Scientist: The site on yeast PCC1, a subunit of the EKC/KEOPS complex, mixes hydrophobic helix surface with charged side chains and a short loop. How does an antibody Fv cover the oily parts while compensating polar groups for the water they lose?

The target is: MTSKREKSLDHTLELKIPFETERQATIATKVLSPDPILKPQDFQVDYSSEKNVMLVQFRSIDDRVLRVGVSSIIDSIKTIVEAMDVLS

The starting Fv is: VH: QVQLVQSGAEVKKPGSSVKVSCKASGGTSKVYAISWVRQAPGQGLEYLGYILILLGRTRYNQKFKGRVTITADKSTSTAYMELSSLRSEDTAVYYCARSLILDEDGNYFDYWGQGTMVTVSS VL: DVVMTQSPLSLPVTLGQPASISCRSSQSLDDFYDLNNLYWFQQRPGQSPRRLIYKISNLDSGVPDRFSGSGSGTDFTLKISRVEAEDVGVYYCMQANLFPATFGQGTKLEIK

Colleague: Every structure and effect here is predicted by computation, and none comes from a binding measurement. Binder residues are labelled heavy or light and numbered sequentially along each chain, without an antibody numbering scheme.

Scientist: In CDR-L1, light Y33 packs against and hydrogen-bonds to target E22, while light D34 grazes target R23. What does light Y33N+D34Q do to binding?

Colleague: Predicted binding holds steady, so the starting design remains our template. The asparagine rests on target T26, and the glutamine makes a backbone hydrogen bond with target R23. These may offset the lost tyrosine contacts.

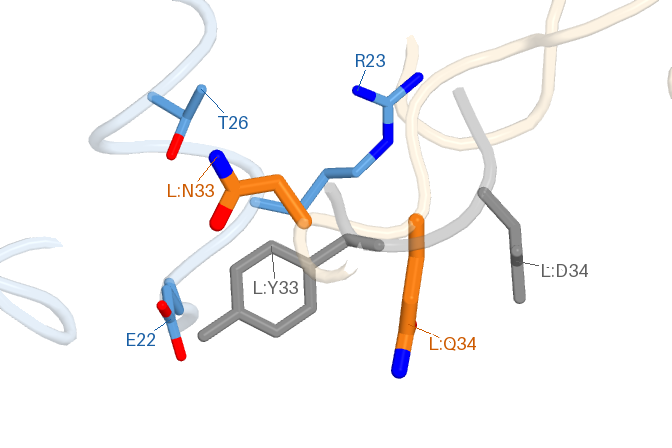
Light Y33N+D34Q is shown with target E22, R23 and T26, with old side chains gray, new ones orange and target residues blue. Only one of the repeated predictions is pictured each time, with dashes for its possible hydrogen bonds; only those that persist from model to model count as bonds in the text.

Scientist: Heavy D103 in CDR-H3 brushes target I27 and L87. Does the heavy D103L mutant retain less affinity than the template?

Colleague: Yes, it is predicted to retain less. No reliable pose emerges, so contacts cannot explain why leucine fares poorly beside these hydrophobic residues.

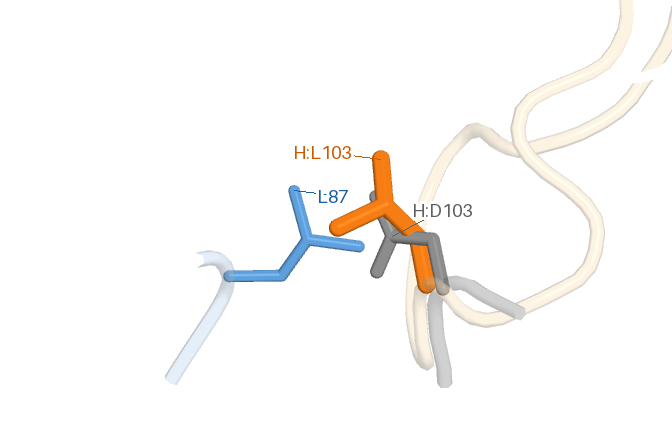
Heavy D103L is shown with target L87.

Scientist: Heavy V31 in CDR-H1 sits against target A83. Does heavy V31A improve recognition?

Colleague: Yes, predicted recognition improves greatly, and this mutant becomes the template. Alanine keeps target A83 and also meets L87. The smaller side chain probably lets the loop settle closer to the helix.

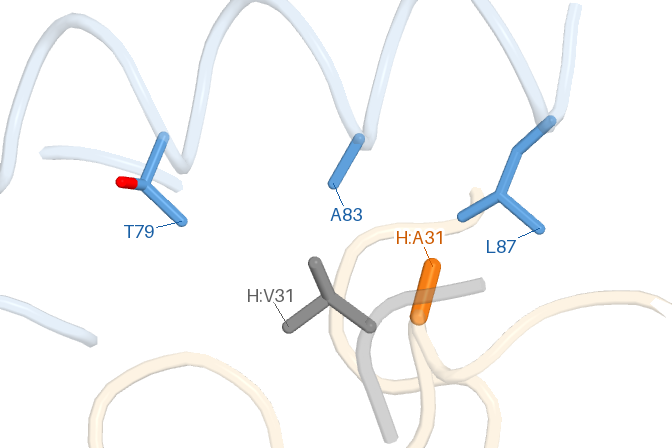
Heavy V31A is shown with target T79, A83 and L87.

Scientist: Heavy I101 in CDR-H3 now skims target I27 and V31, while light L98 in CDR-L3 has no lasting contact. After heavy I101P + light L98V, how well does the Fv bind?

Colleague: Less well than before, by prediction. Proline only grazes target I27, valine finds no steady partner, and heavy A31 loses target L87. Proline may distort the loop, but this pair cannot separate the two effects.

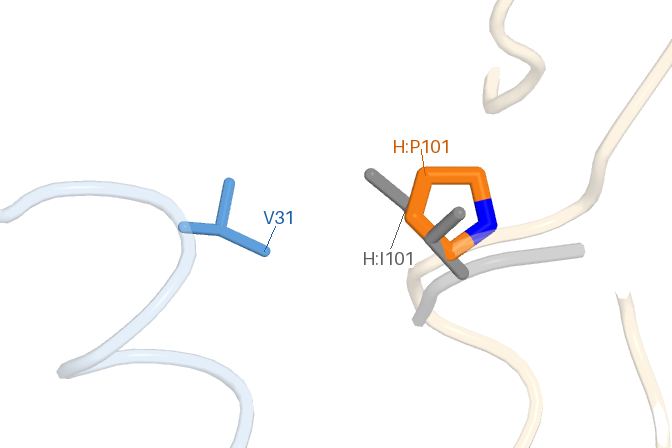
Heavy I101P is shown with target V31.

Scientist: What does light L98V alone do to binding, given that the leucine has no steady contact?

Colleague: It weakens predicted binding. Valine also stays off the target, while heavy R57 loses target L32 and light L35 loses target R23. Other contacts form, so the cause is unclear and probably indirect.

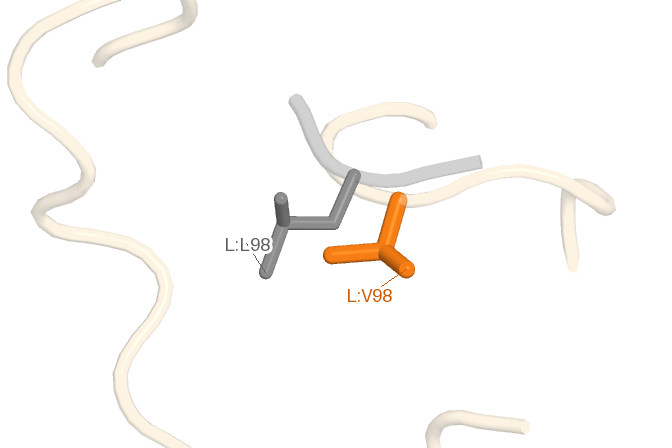
Light L98V is shown, with no target residue near enough to draw.

Scientist: Light F32 in CDR-L1 also lacks a steady contact. Does light F32S+L98V retain less affinity than the template?

Colleague: No, expected affinity is about the same, and the template stays. Neither new residue engages the target, but light D34 gains salt bridges to target R23 and K30. Serine seems to offset the valine's cost, perhaps by letting CDR-L1 shift.

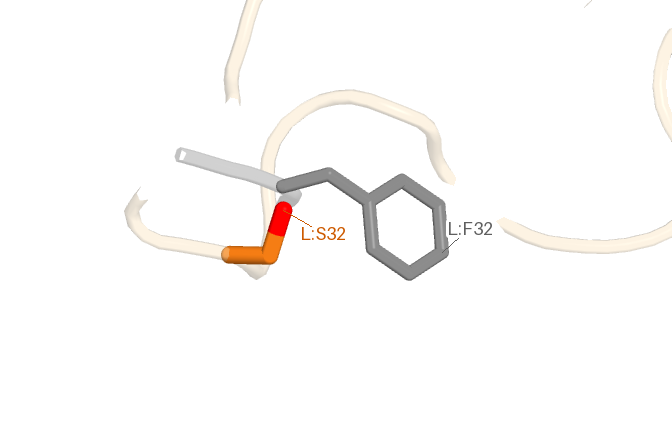
Light F32S is shown, with no target residue near enough to draw.

Scientist: Light N36, in the same loop, has no consistent target partner. Does light N36F improve recognition?

Colleague: No, modelled recognition worsens. The ring lies against target R23, but heavy L55 loses target S76 and heavy L102 loses target M84. Accommodating it may disturb the heavy chain's packing.

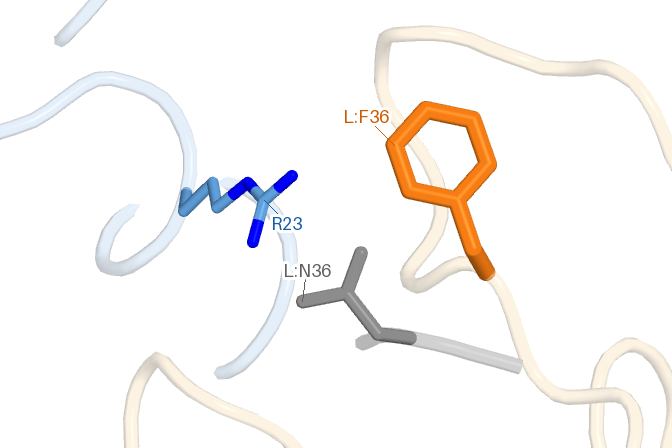
Light N36F is shown with target R23.

Scientist: Heavy L55 in CDR-H2 nestles against target S76, T79 and I80. After heavy L55I, how well does the Fv bind?

Colleague: About as well as before, by prediction, so leucine stays. Isoleucine touches the same three residues, suggesting that this patch accepts either branching pattern.

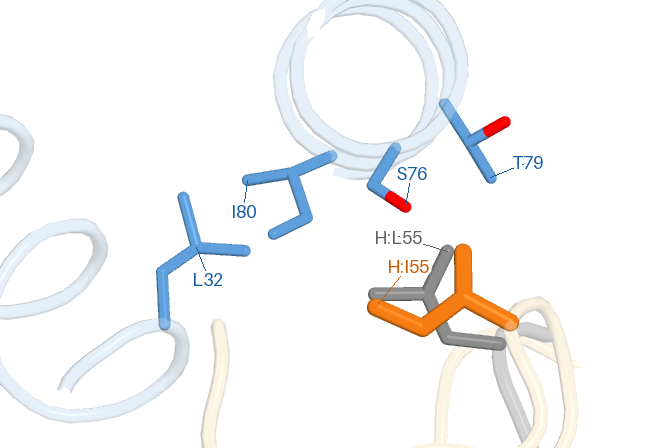
Heavy L55I is shown with target L32, S76, T79 and I80.

Scientist: Light F99 in CDR-L3 makes no sustained contact. What does light F99L do to binding?

Colleague: Nothing notable is predicted, and the template is unchanged. Leucine just reaches target K30. Heavy R59 gains hydrogen bonds to the target backbone while heavy R57 loses its salt bridge to target D35, possibly an even trade.

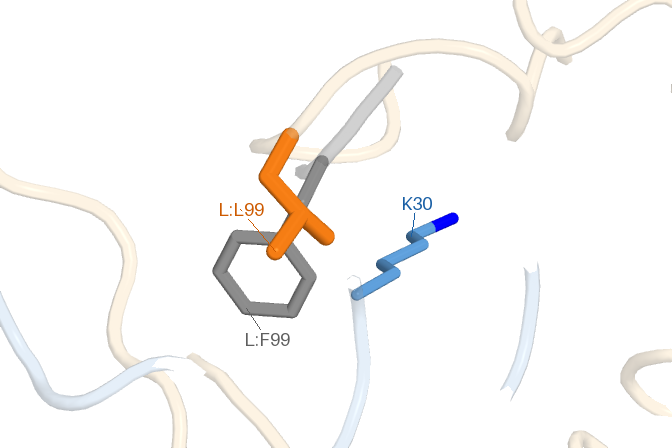
Light F99L is shown with target K30.

Scientist: Light D34 lightly touches target R23. Does the light D34H mutant retain less affinity?

Colleague: No, computed affinity is much the same, and aspartate stays. Histidine makes a backbone hydrogen bond with target R23 as light Y33 loses one, which may cancel the gain.

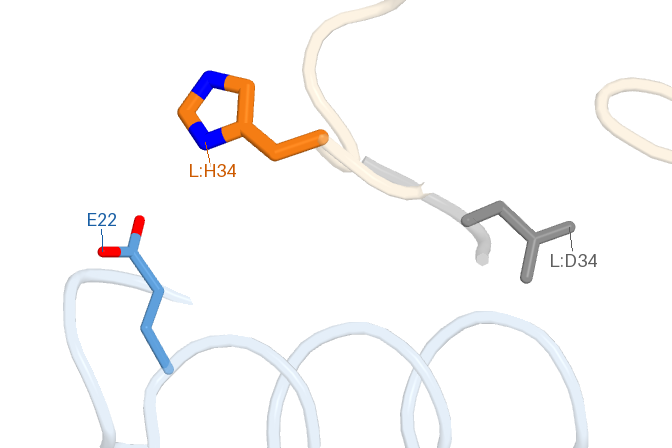
Light D34H is shown with target E22, with the old binder laid onto the new pose.

Scientist: Heavy L102 in CDR-H3 packs against target I80 and M84. Does heavy L102F improve recognition?

Colleague: No, predicted recognition becomes far worse. The mutant cannot be placed with confidence, so its contacts are unknown. A rigid ring may be too bulky for a space that suits leucine.

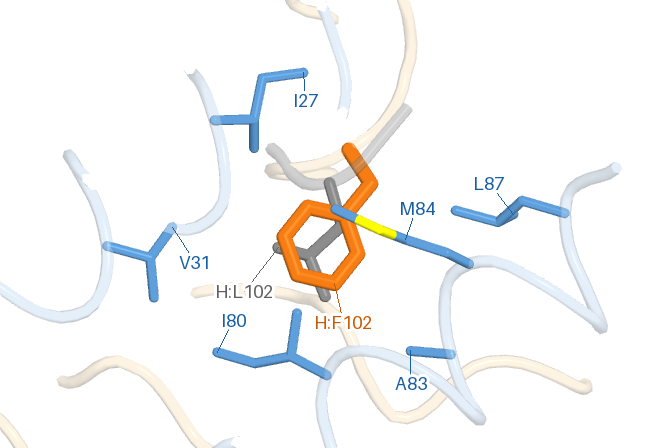
Heavy L102F is shown with target I27, V31, I80, A83, M84 and L87.

Scientist: Heavy R59 in CDR-H2 rests on target P34, and light L35 in CDR-L1 on target R23. After heavy R59L + light L35Y, how well does the Fv bind?

Colleague: Probably less well, though the prediction is uncertain. Leucine keeps target P34, but tyrosine hardly reaches target R23, and heavy E104 stops packing there. Looser packing around that arginine may matter, though neither replacement is tested alone.

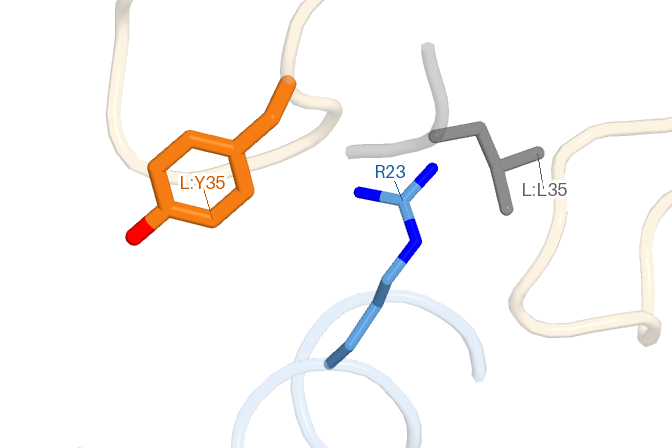
Light L35Y is shown with target R23, with the old binder laid onto the new pose.

Scientist: Neither light F99 nor light P100 in CDR-L3 holds a steady contact. What does light F99L+P100S do to binding?

Colleague: It greatly strengthens predicted binding, and both replacements join heavy V31A in the template. Neither engages the target steadily, but heavy R57 gains hydrogen bonds to the backbone of target V31 and S33, and heavy R59 to that of target K30. Since light F99L alone changes little, light P100S appears necessary to the gain, by itself or with the leucine. Removing proline may relax CDR-L3 and help the neighbouring heavy loop settle.

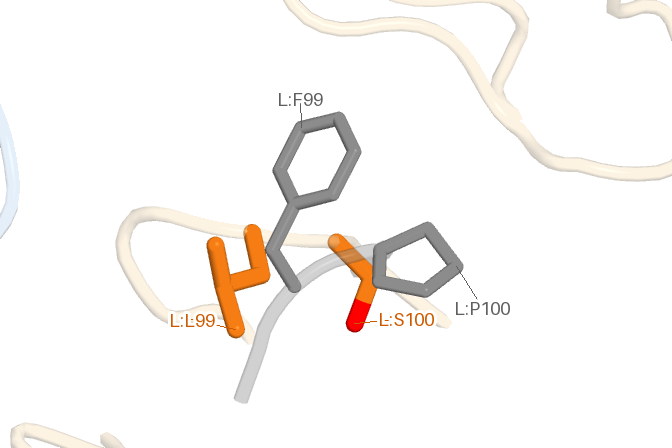
Light F99L+P100S is shown, with no target residue near enough to draw.

Scientist: Heavy E104 in CDR-H3 packs against target T21, R23 and Q24, with a hydrogen bond to the first and a backbone hydrogen bond to the second. Does heavy E104N retain less affinity?

Colleague: Yes, predicted affinity falls. Asparagine keeps only the backbone bond. Glutamate's reach and negative charge probably suit the start of this helix, beside an arginine.

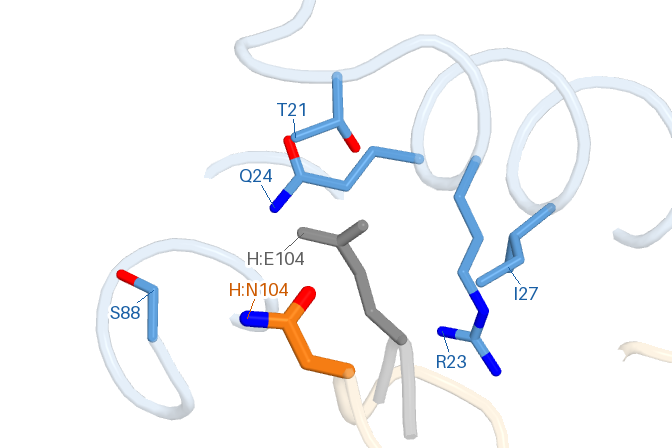
Heavy E104N is shown with target T21, R23, Q24, I27 and S88.

Scientist: Heavy L54 in CDR-H2 leans on target T79. Does heavy L54N improve recognition?

Colleague: No, computed recognition worsens. Asparagine scarcely meets target T79, and heavy A31 loses target A83 and L87. Leucine's nonpolar surface may help seat both loops along the helix.

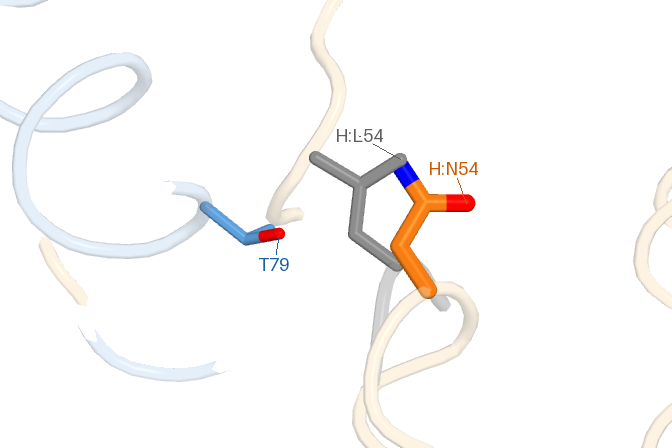
Heavy L54N is shown with target T79.

Scientist: And after heavy L54Y, replacing that same leucine on target T79, how well does the Fv bind?

Colleague: Less well than the template, by prediction. Tyrosine also only brushes target T79, and heavy A31 loses target A83. With both a small amide and a large ring disfavoured, aliphatic shape seems to matter.

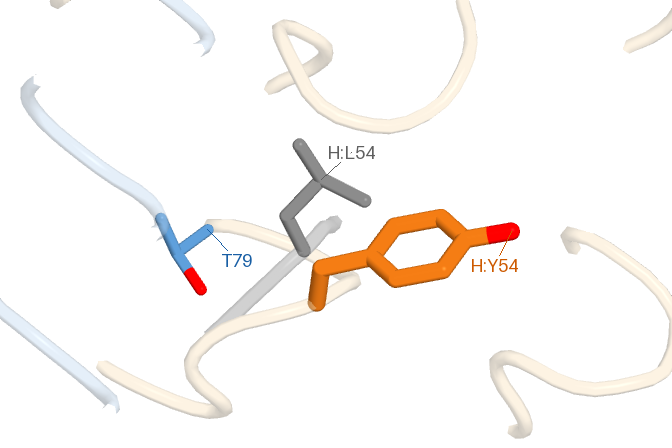
Heavy L54Y is shown with target T79.

Scientist: Heavy R57 in CDR-H2 hydrogen-bonds to the backbone of target V31 and S33 and lies against target P34. What does heavy R57K do to binding?

Colleague: Modelled binding holds steady, and arginine stays. Lysine keeps the bond to target V31 and packs against target V31 and L32. Either long, positive hydrogen-bond donor appears to serve.

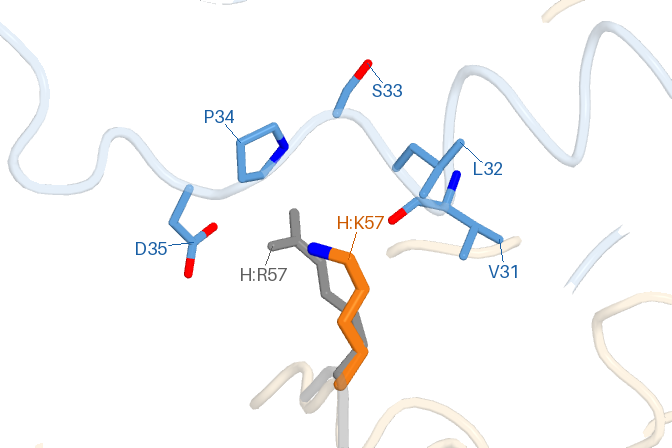
Heavy R57K is shown with target V31, L32, S33, P34 and D35.

Scientist: In the present template, light L98 packs against target I27, K30 and V31. Does light L98V retain less affinity here?

Colleague: No, it is predicted to hold slightly more, and it joins the template. Valine keeps target K30 and V31 but gives up I27. The same replacement is unfavourable before light F99L+P100S, so the altered loop probably sits close enough to suit a shorter side chain.

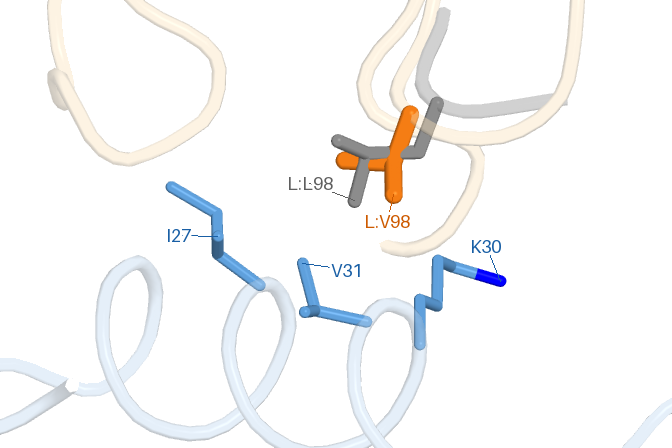
Light L98V is shown with target I27, K30 and V31.

Scientist: Which design ranks best overall?

Colleague: The one carrying heavy V31A and light L98V+F99L+P100S. Its predicted binding is far better than the starting design's, and its interface is modelled with confidence.

Its sequence is: VH: QVQLVQSGAEVKKPGSSVKVSCKASGGTSKAYAISWVRQAPGQGLEYLGYILILLGRTRYNQKFKGRVTITADKSTSTAYMELSSLRSEDTAVYYCARSLILDEDGNYFDYWGQGTMVTVSS VL: DVVMTQSPLSLPVTLGQPASISCRSSQSLDDFYDLNNLYWFQQRPGQSPRRLIYKISNLDSGVPDRFSGSGSGTDFTLKISRVEAEDVGVYYCMQANVLSATFGQGTKLEIK

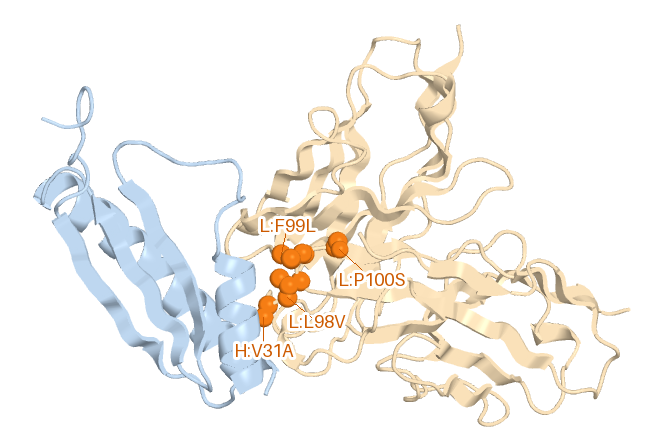
The whole final complex is shown with the target pale blue, the binder pale orange and side chains that differ from the start as orange spheres.

Scientist: So what does this target want from a binder?

Colleague: Along the target helix from S76 to L87, the predictions favour aliphatic side chains of the appropriate size: alanine at heavy 31, leucine at heavy 54 and 102, and leucine or isoleucine at heavy 55. Heavy L100 adds packing against target L87.

The target stretch from K30 to D35 suits long, positive donors. Heavy R57 and R59 bond to its backbone and pair with target D35, and lysine is tolerated at heavy 57. Around target T21 and R23, glutamate is favoured at heavy 104, with light F32, Y33 and L35 lining the adjoining helix. In CDR-L3, the predictions favour light L99 and S100 together, and light V98 helps only in that setting.

They disfavour aromatic rings at heavy 54, heavy 102 and light 36, asparagine at heavy 54 or 104, and leucine at heavy 103. They also suggest looking beyond direct contacts, since residues off the interface can change what its other positions prefer.